# Designing a minibinder for a Roadblock/LAMTOR2 domain

The target is a Roadblock/LAMTOR2 domain-containing protein from *Litoreibacter roseus*: MKIVEILDQIETAFPTCHTIAFADLSTKMVLCTSSSTDVRQEDLDKLCTTMTTALDGKIASLASAEPTVEAMVFGTENVTVYLRDGDELADGLCCVCSTDVDFGALMSSAREALSQIAAQP

The starting design is a 68-residue minibinder: VRFPPNARLIFEDPPADEAEFRGYELVFRSRSGRFTIVYFSREAFEEFERTRPEVLRRVLAYIAAEAQ

Folding the sequences together gives this model.
Amino acid sequence: MKIVEILDQIETAFPTCHTIAFADLSTKMVLCTSSSTDVRQEDLDKLCTTMTTALDGKIASLASAEPTVEAMVFGTENVTVYLRDGDELADGLCCVCSTDVDFGALMSSAREALSQIAAQP
Amino acid sequence: VRFPPNARLIFEDPPADEAEFRGYELVFRSRSGRFTIVYFSREAFEEFERTRPEVLRRVLAYIAAEAQ
């Protein structure tokens, strides 16, 4: 299954998610977006930085020895979820959805998507 | 709405490329052992408190379901 098809499954399950992107966090490059994601390249260029800022978090200094792998960022109209996984935690996933989305179901689907991507030959 | 004790308010003016993280942050450890961070912009938190408190309740329910 192609990565874009894995991302599109999230969009099908959660229609209020209008931006879904998979990135290589080691190179800070967005590698794939879902079929209906419509964002400008300048916004994609910011995505990896924003994702790593959220996940590496200034608050990671709260004496955690374990890396943060999930973040949720709430704006007034949207929630953005960031996940990382894979070797060196280099596989990044971002979903931007309305605040009406089922957070638990979304996070479970996002985790599954990263697992499926990691299983690609 | 009452946040967990490890939540804290951040009012610093971050650089422009981090402006969306100005506000509140909560850190919790999920039952699976993963650390998870939740951020609210100040504007979002104030709007939710005033006019959409159900969003905050749903976030707290999610945290309660996921936290140890």

The site centres on a target strand, E70 to F74, which pairs with the binder's third strand. The target's T50 to T68 region lies on one side, and its T99 to R111 loop and helix lie on the other. All structures and binding effects here come from computation, not experiment. Mutations are always in the binder, and each trial is built on and compared with the best design so far.

## Around the central strand pair

Trial 1 puts A44L into the first helix, and predicted affinity rises. Alanine lies against target G75 and T76, whereas leucine keeps G75 and reaches F74. That hydrophobic contact may help, although contacts also shift elsewhere. A44L is carried forward.

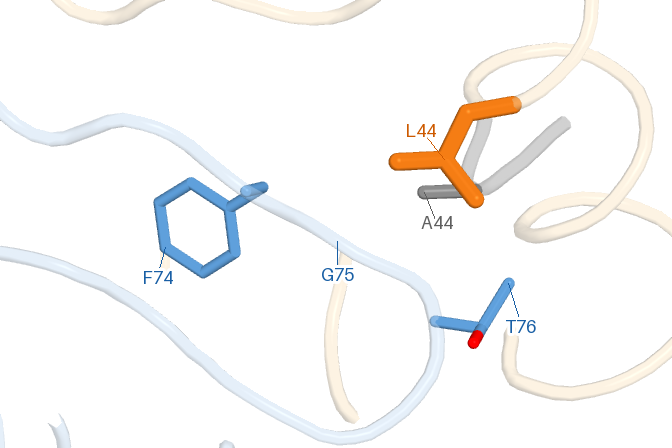
A44L beside target F74, G75 and T76, with the old side chain gray, the new one orange and target residues blue. Here and below, any dashes link polar atoms that lie close in one sampled model; the text goes by what most predictions agree on, which may be fewer bonds.

In trial 2, the predicted effect of E18H with R34H is negative. The loop residue E18 hydrogen-bonds to the backbone of target K58 and I59, but histidine only touches T53. On the third strand, H34 loses arginine's salt bridge to target E70. Either loss could matter, and both mutations are dropped.

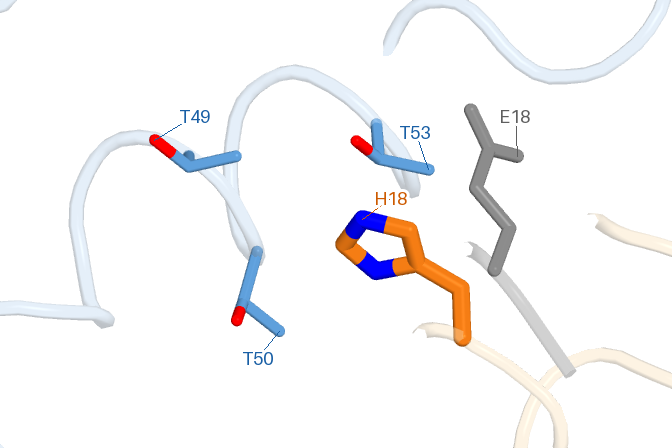
E18H near target T49, T50 and T53, with the old binder superimposed on the new pose.

Trial 3, E20D with V27R, is predicted to bind more loosely. Loop position 20 loses only a glancing contact with target T50. On the second strand, V27 rests against target A63, while arginine instead hydrogen-bonds to S64, T68 and the E66 backbone. These bonds may not repay the cost of stripping water from a charged group.

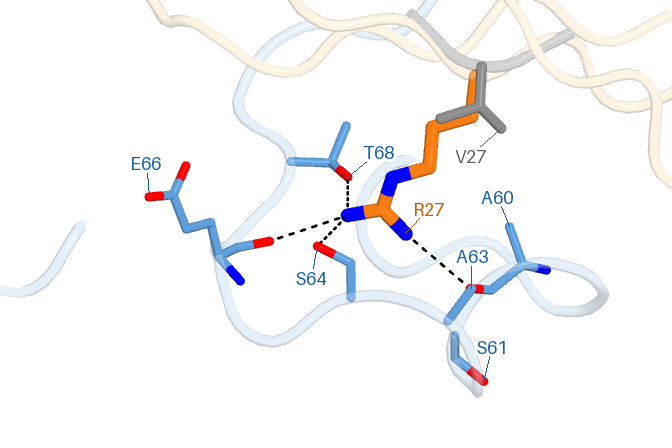
V27R among target A60, S61, A63, S64, E66 and T68.

With V27F and L44F in trial 4, the binder is predicted to grip less well. F27 moves from target A63 to A60 and S64, and F44 meets the same residues as leucine. One or both rings may be too bulky. The design with A44L alone remains the best so far.

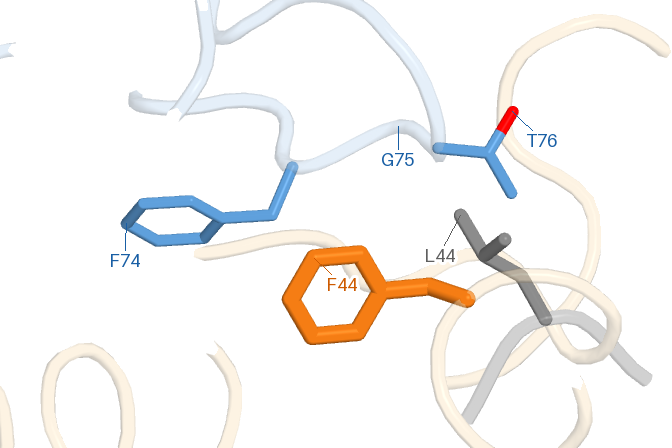
L44F beside target F74, G75 and T76.

## The sheet and its neighbours

Trial 5 makes E25L on the second strand, and predicted binding is preserved. Both side chains lie against target I59, so a more hydrophobic partner brings no evident benefit. The mutation is not kept.

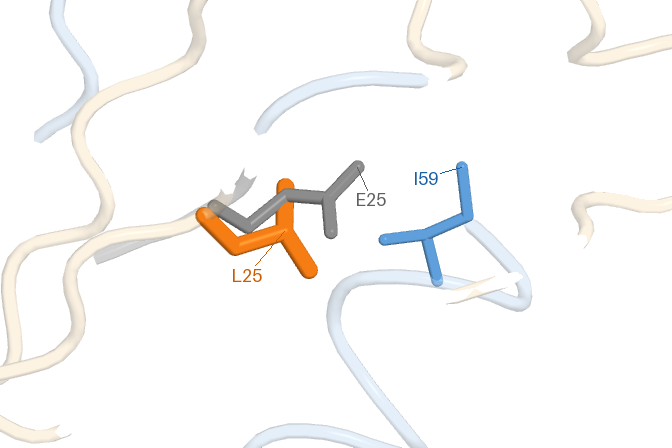
E25L next to target I59.

When E20S and F35Y enter in trial 6, predicted affinity falls. S20 has no lasting target contact. On the third strand, Y35 trades target S64 for T68 and loses the backbone hydrogen bond to V69. Frayed strand pairing is a plausible cause, though neither mutation is tested alone.

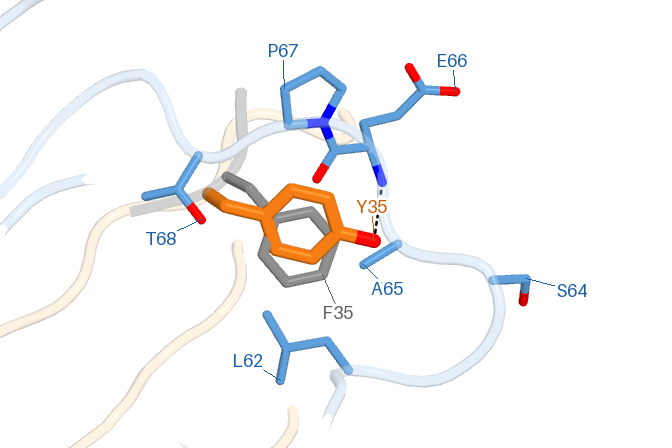
F35Y beside target L62 and the S64 to T68 loop.

In trial 7, the computed effect of F40L is neutral. Leucine at this third-strand position still contacts target F74, suggesting that an aromatic ring is not essential. F40 stays.

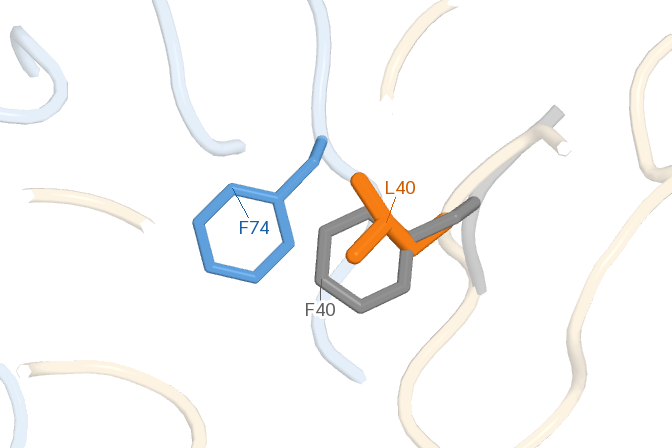
F40L against target F74.

Trial 8, P14I with V59W, is expected to bind far more loosely. Loop position 14 still touches target I59, and position 59 in the second helix still touches F74 and F103. These contacts do not explain the drop. Tryptophan may crowd its site, or the loop may miss proline's rigidity.

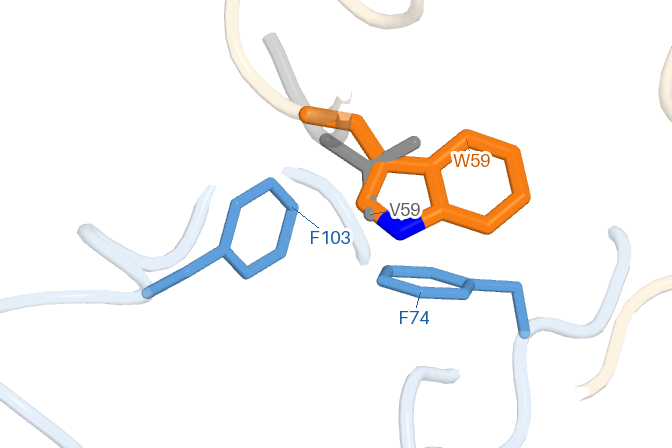
V59W beside target F74 and F103.

With E25H and Y39T in trial 9, the modelled grip is far better. H25 keeps the contact with target I59. T39 gives up tyrosine's contacts with target A54 and I59, but retains V73 and the backbone bonds to M72 and F74. Threonine favors strands, and its smaller size may let the surfaces settle together. The credit cannot be divided, and both mutations are carried forward.

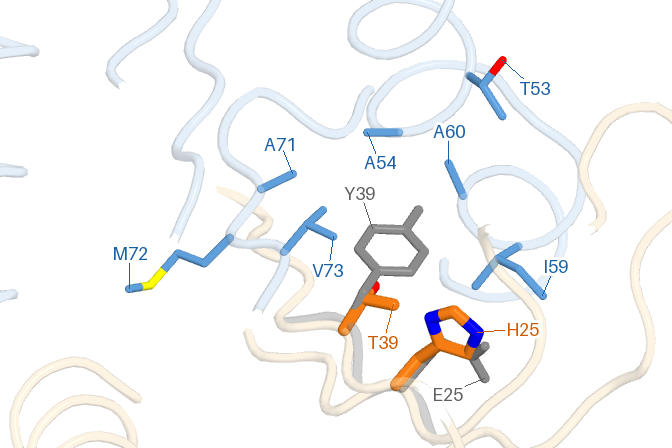
Y39T and E25H near target T53, A54, I59, A60 and A71 to V73.

## The second helix and the long loop

Trial 10 makes R58I in the second helix, and predicted binding is greatly diminished. Arginine hydrogen-bonds to the backbone of target T99, D100 and V101, while isoleucine retains only the contact with F103. This loop appears to need a long hydrogen-bond donor.

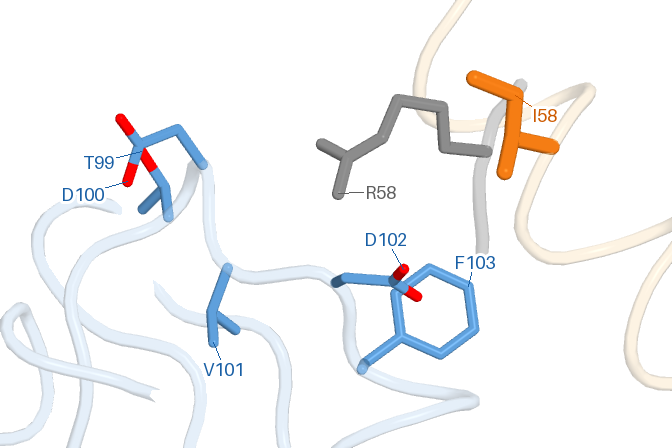
R58I beside target T99 to F103.

Putting E12L and E18D into the long loop in trial 11 lowers predicted affinity. L12 keeps target I59 but loses L62. The shorter D18 forms a salt bridge with target K58, yet gives up T53, G57 and the bond to the K58 backbone. The new charge pair apparently does not cover the combined losses.

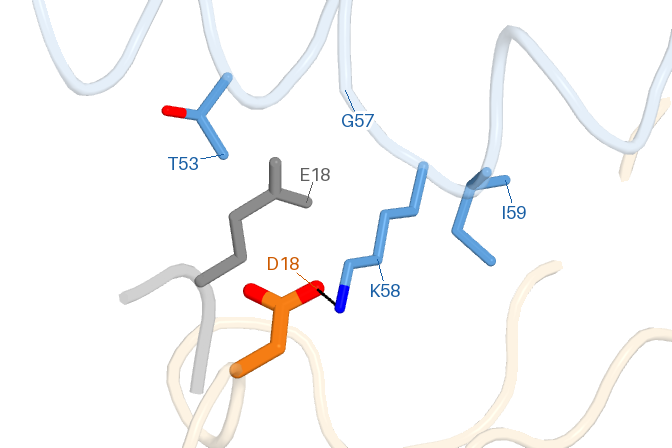
E18D near target T53, G57, K58 and I59.

In trial 12, the predicted effect of E18D with Y62L is strongly negative. D18 now only grazes target T53. In the second helix, Y62 spans target M72, F103, G104 and M107 and hydrogen-bonds to R111, whereas leucine reaches only F103. Losing that coverage probably contributes, although Y62L is not isolated.

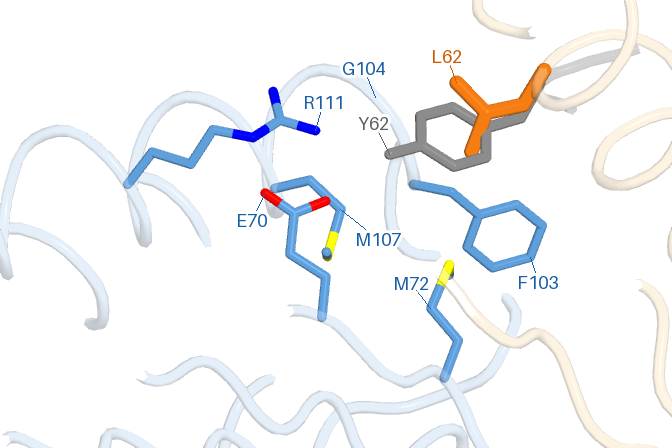
Y62L among target E70, M72, F103, G104, M107 and R111.

Trial 13, F21G, is expected to loosen binding. The phenylalanine covers target T50, T53 and A54, and glycine has no side chain to replace it. Neighbouring binder residue E18 also loses contacts, suggesting that the ring helps position the loop.

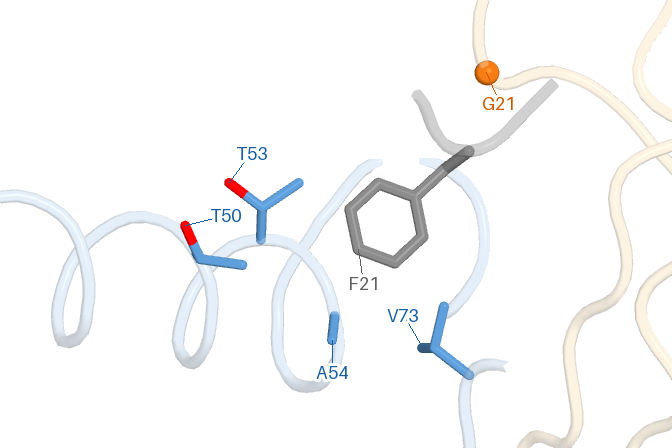
F21G facing target T50, T53, A54 and V73.

With R8L and F21N in trial 14, the predicted grip is worse. On the first strand, L8 still touches target A63 but cannot make arginine's bonds to the L62 and A63 backbone. N21, like glycine, leaves the target helix uncovered, consistent with a preference for a large nonpolar residue. The design from trial 9 remains the best so far.

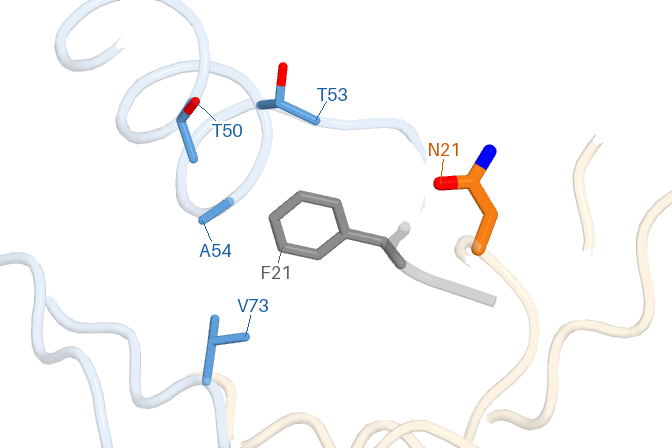
F21N facing target T50, T53, A54 and V73.

## The outer strands and flanking helices

Trial 15 combines F35P and V59I, and predicted binding is preserved. P35 contacts target E66 and P67, and backbone pairing with V69 and E70 persists. Binder I59, only slightly larger than valine, still meets target F74 and F103. Both changes seem tolerated together, but neither is kept.

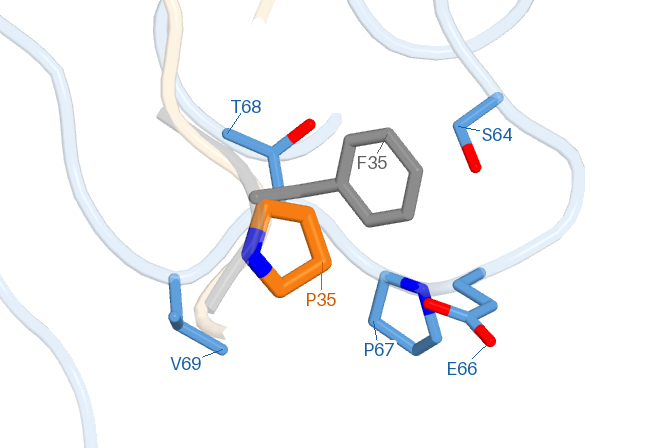
F35P beside target S64 and E66 to V69.

When I10M and L44A enter in trial 16, predicted affinity rises. On the first strand, the longer, flexible methionine adds target L62 to the existing A63 contact. Position 44 returns to alanine, against target G75 and T76. Since leucine was favored in trial 1, methionine may supply the gain, or the preference at 44 may depend on the intervening mutations. Both changes are carried forward.

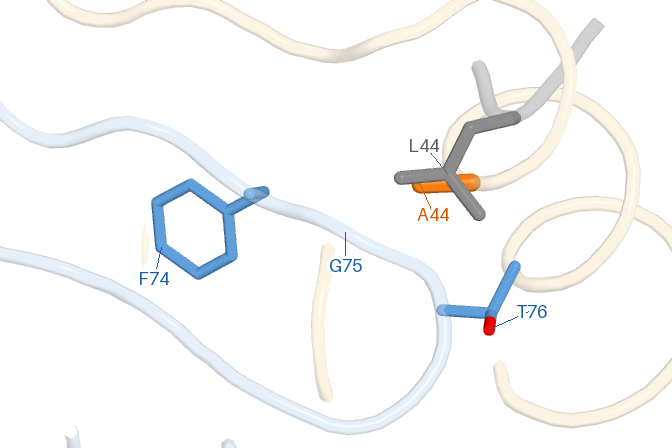
L44A beside target F74, G75 and T76.

In trial 17, the computed effect of E43D is neutral. Either acid in the first helix merely brushes target T76, so its length probably matters little. E43 stays.

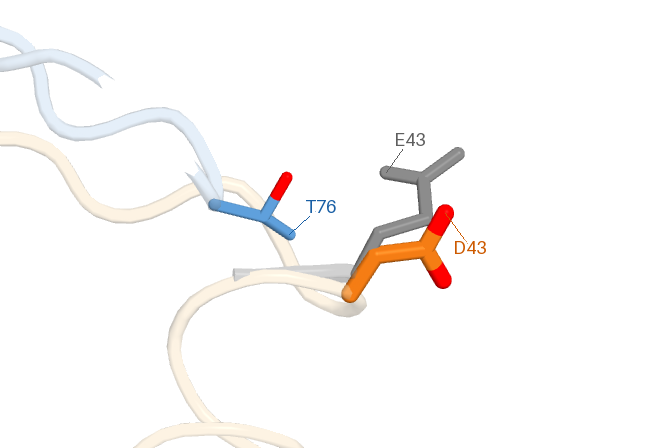
E43D near target T76.

Trial 18, T36Y with E47Q, is predicted to bind more loosely. On the third strand, Y36 extends beyond target E70 to A71, M72 and M107, while Q47 in the first helix bonds to the T76 backbone. However, binder Y62 loses target M107, and binder R34 loses its packing against target E70 and R111. The new ring may be displacing useful neighbours, and both mutations are dropped.

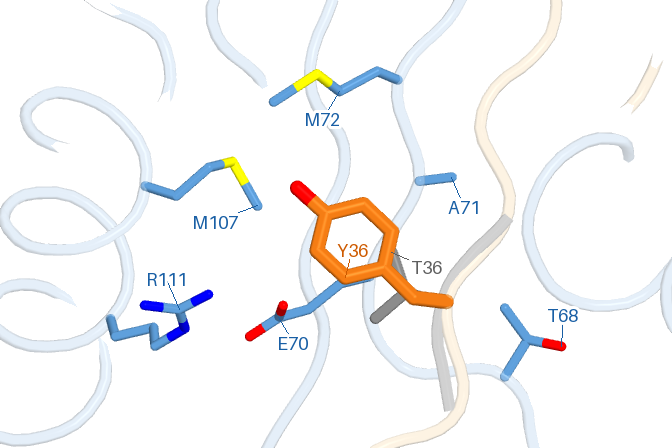
T36Y among target T68, E70, A71, M72, M107 and R111.

## What the target asks of a binder

The best design overall comes from trial 16 and carries I10M, E25H and Y39T. It is predicted to bind far better than the start, with a confidently modelled interface.

Its sequence is: VRFPPNARLMFEDPPADEAEFRGYHLVFRSRSGRFTIVTFSREAFEEFERTRPEVLRRVLAYIAAEAQ

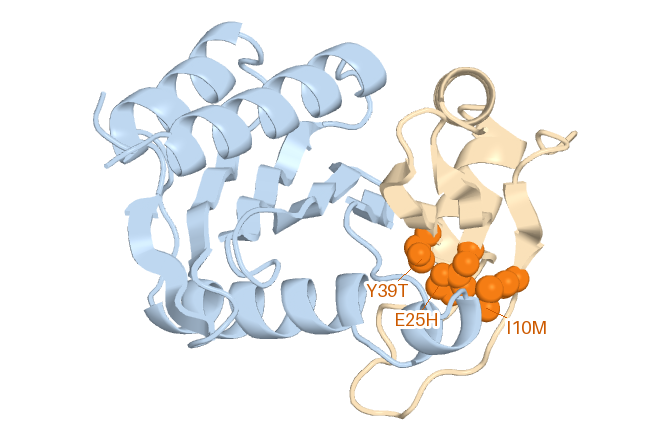
The final complex, with the target pale blue, the binder pale orange and side chains that differ from the start as orange spheres.

The predictions favor a binder whose third strand pairs with the target backbone from V69 to F74, with T39 and H25 as a combination. On one side, they favor R58 donating hydrogen bonds to the target's T99 to V101 loop, a compact hydrophobic residue at 59, and Y62 covering target M72, F103 and M107. On the other, they favor F21 against the target helix, glutamate at 18 to reach the K58 backbone, and probably M10 against target L62 and A63. Arginines at 8 and 34 also appear worth keeping, though each was changed only alongside another residue.

Binder positions 40 and 43 tolerate the conservative changes tried, and the choice between alanine and leucine at 44 remains open. The predictions argue against removing the side chains at 21 and 58 that reach the target and, less certainly, against shrinking 62 or adding bulk at 27, 36 and 59. A new contact appears useful only if the surrounding fit survives it.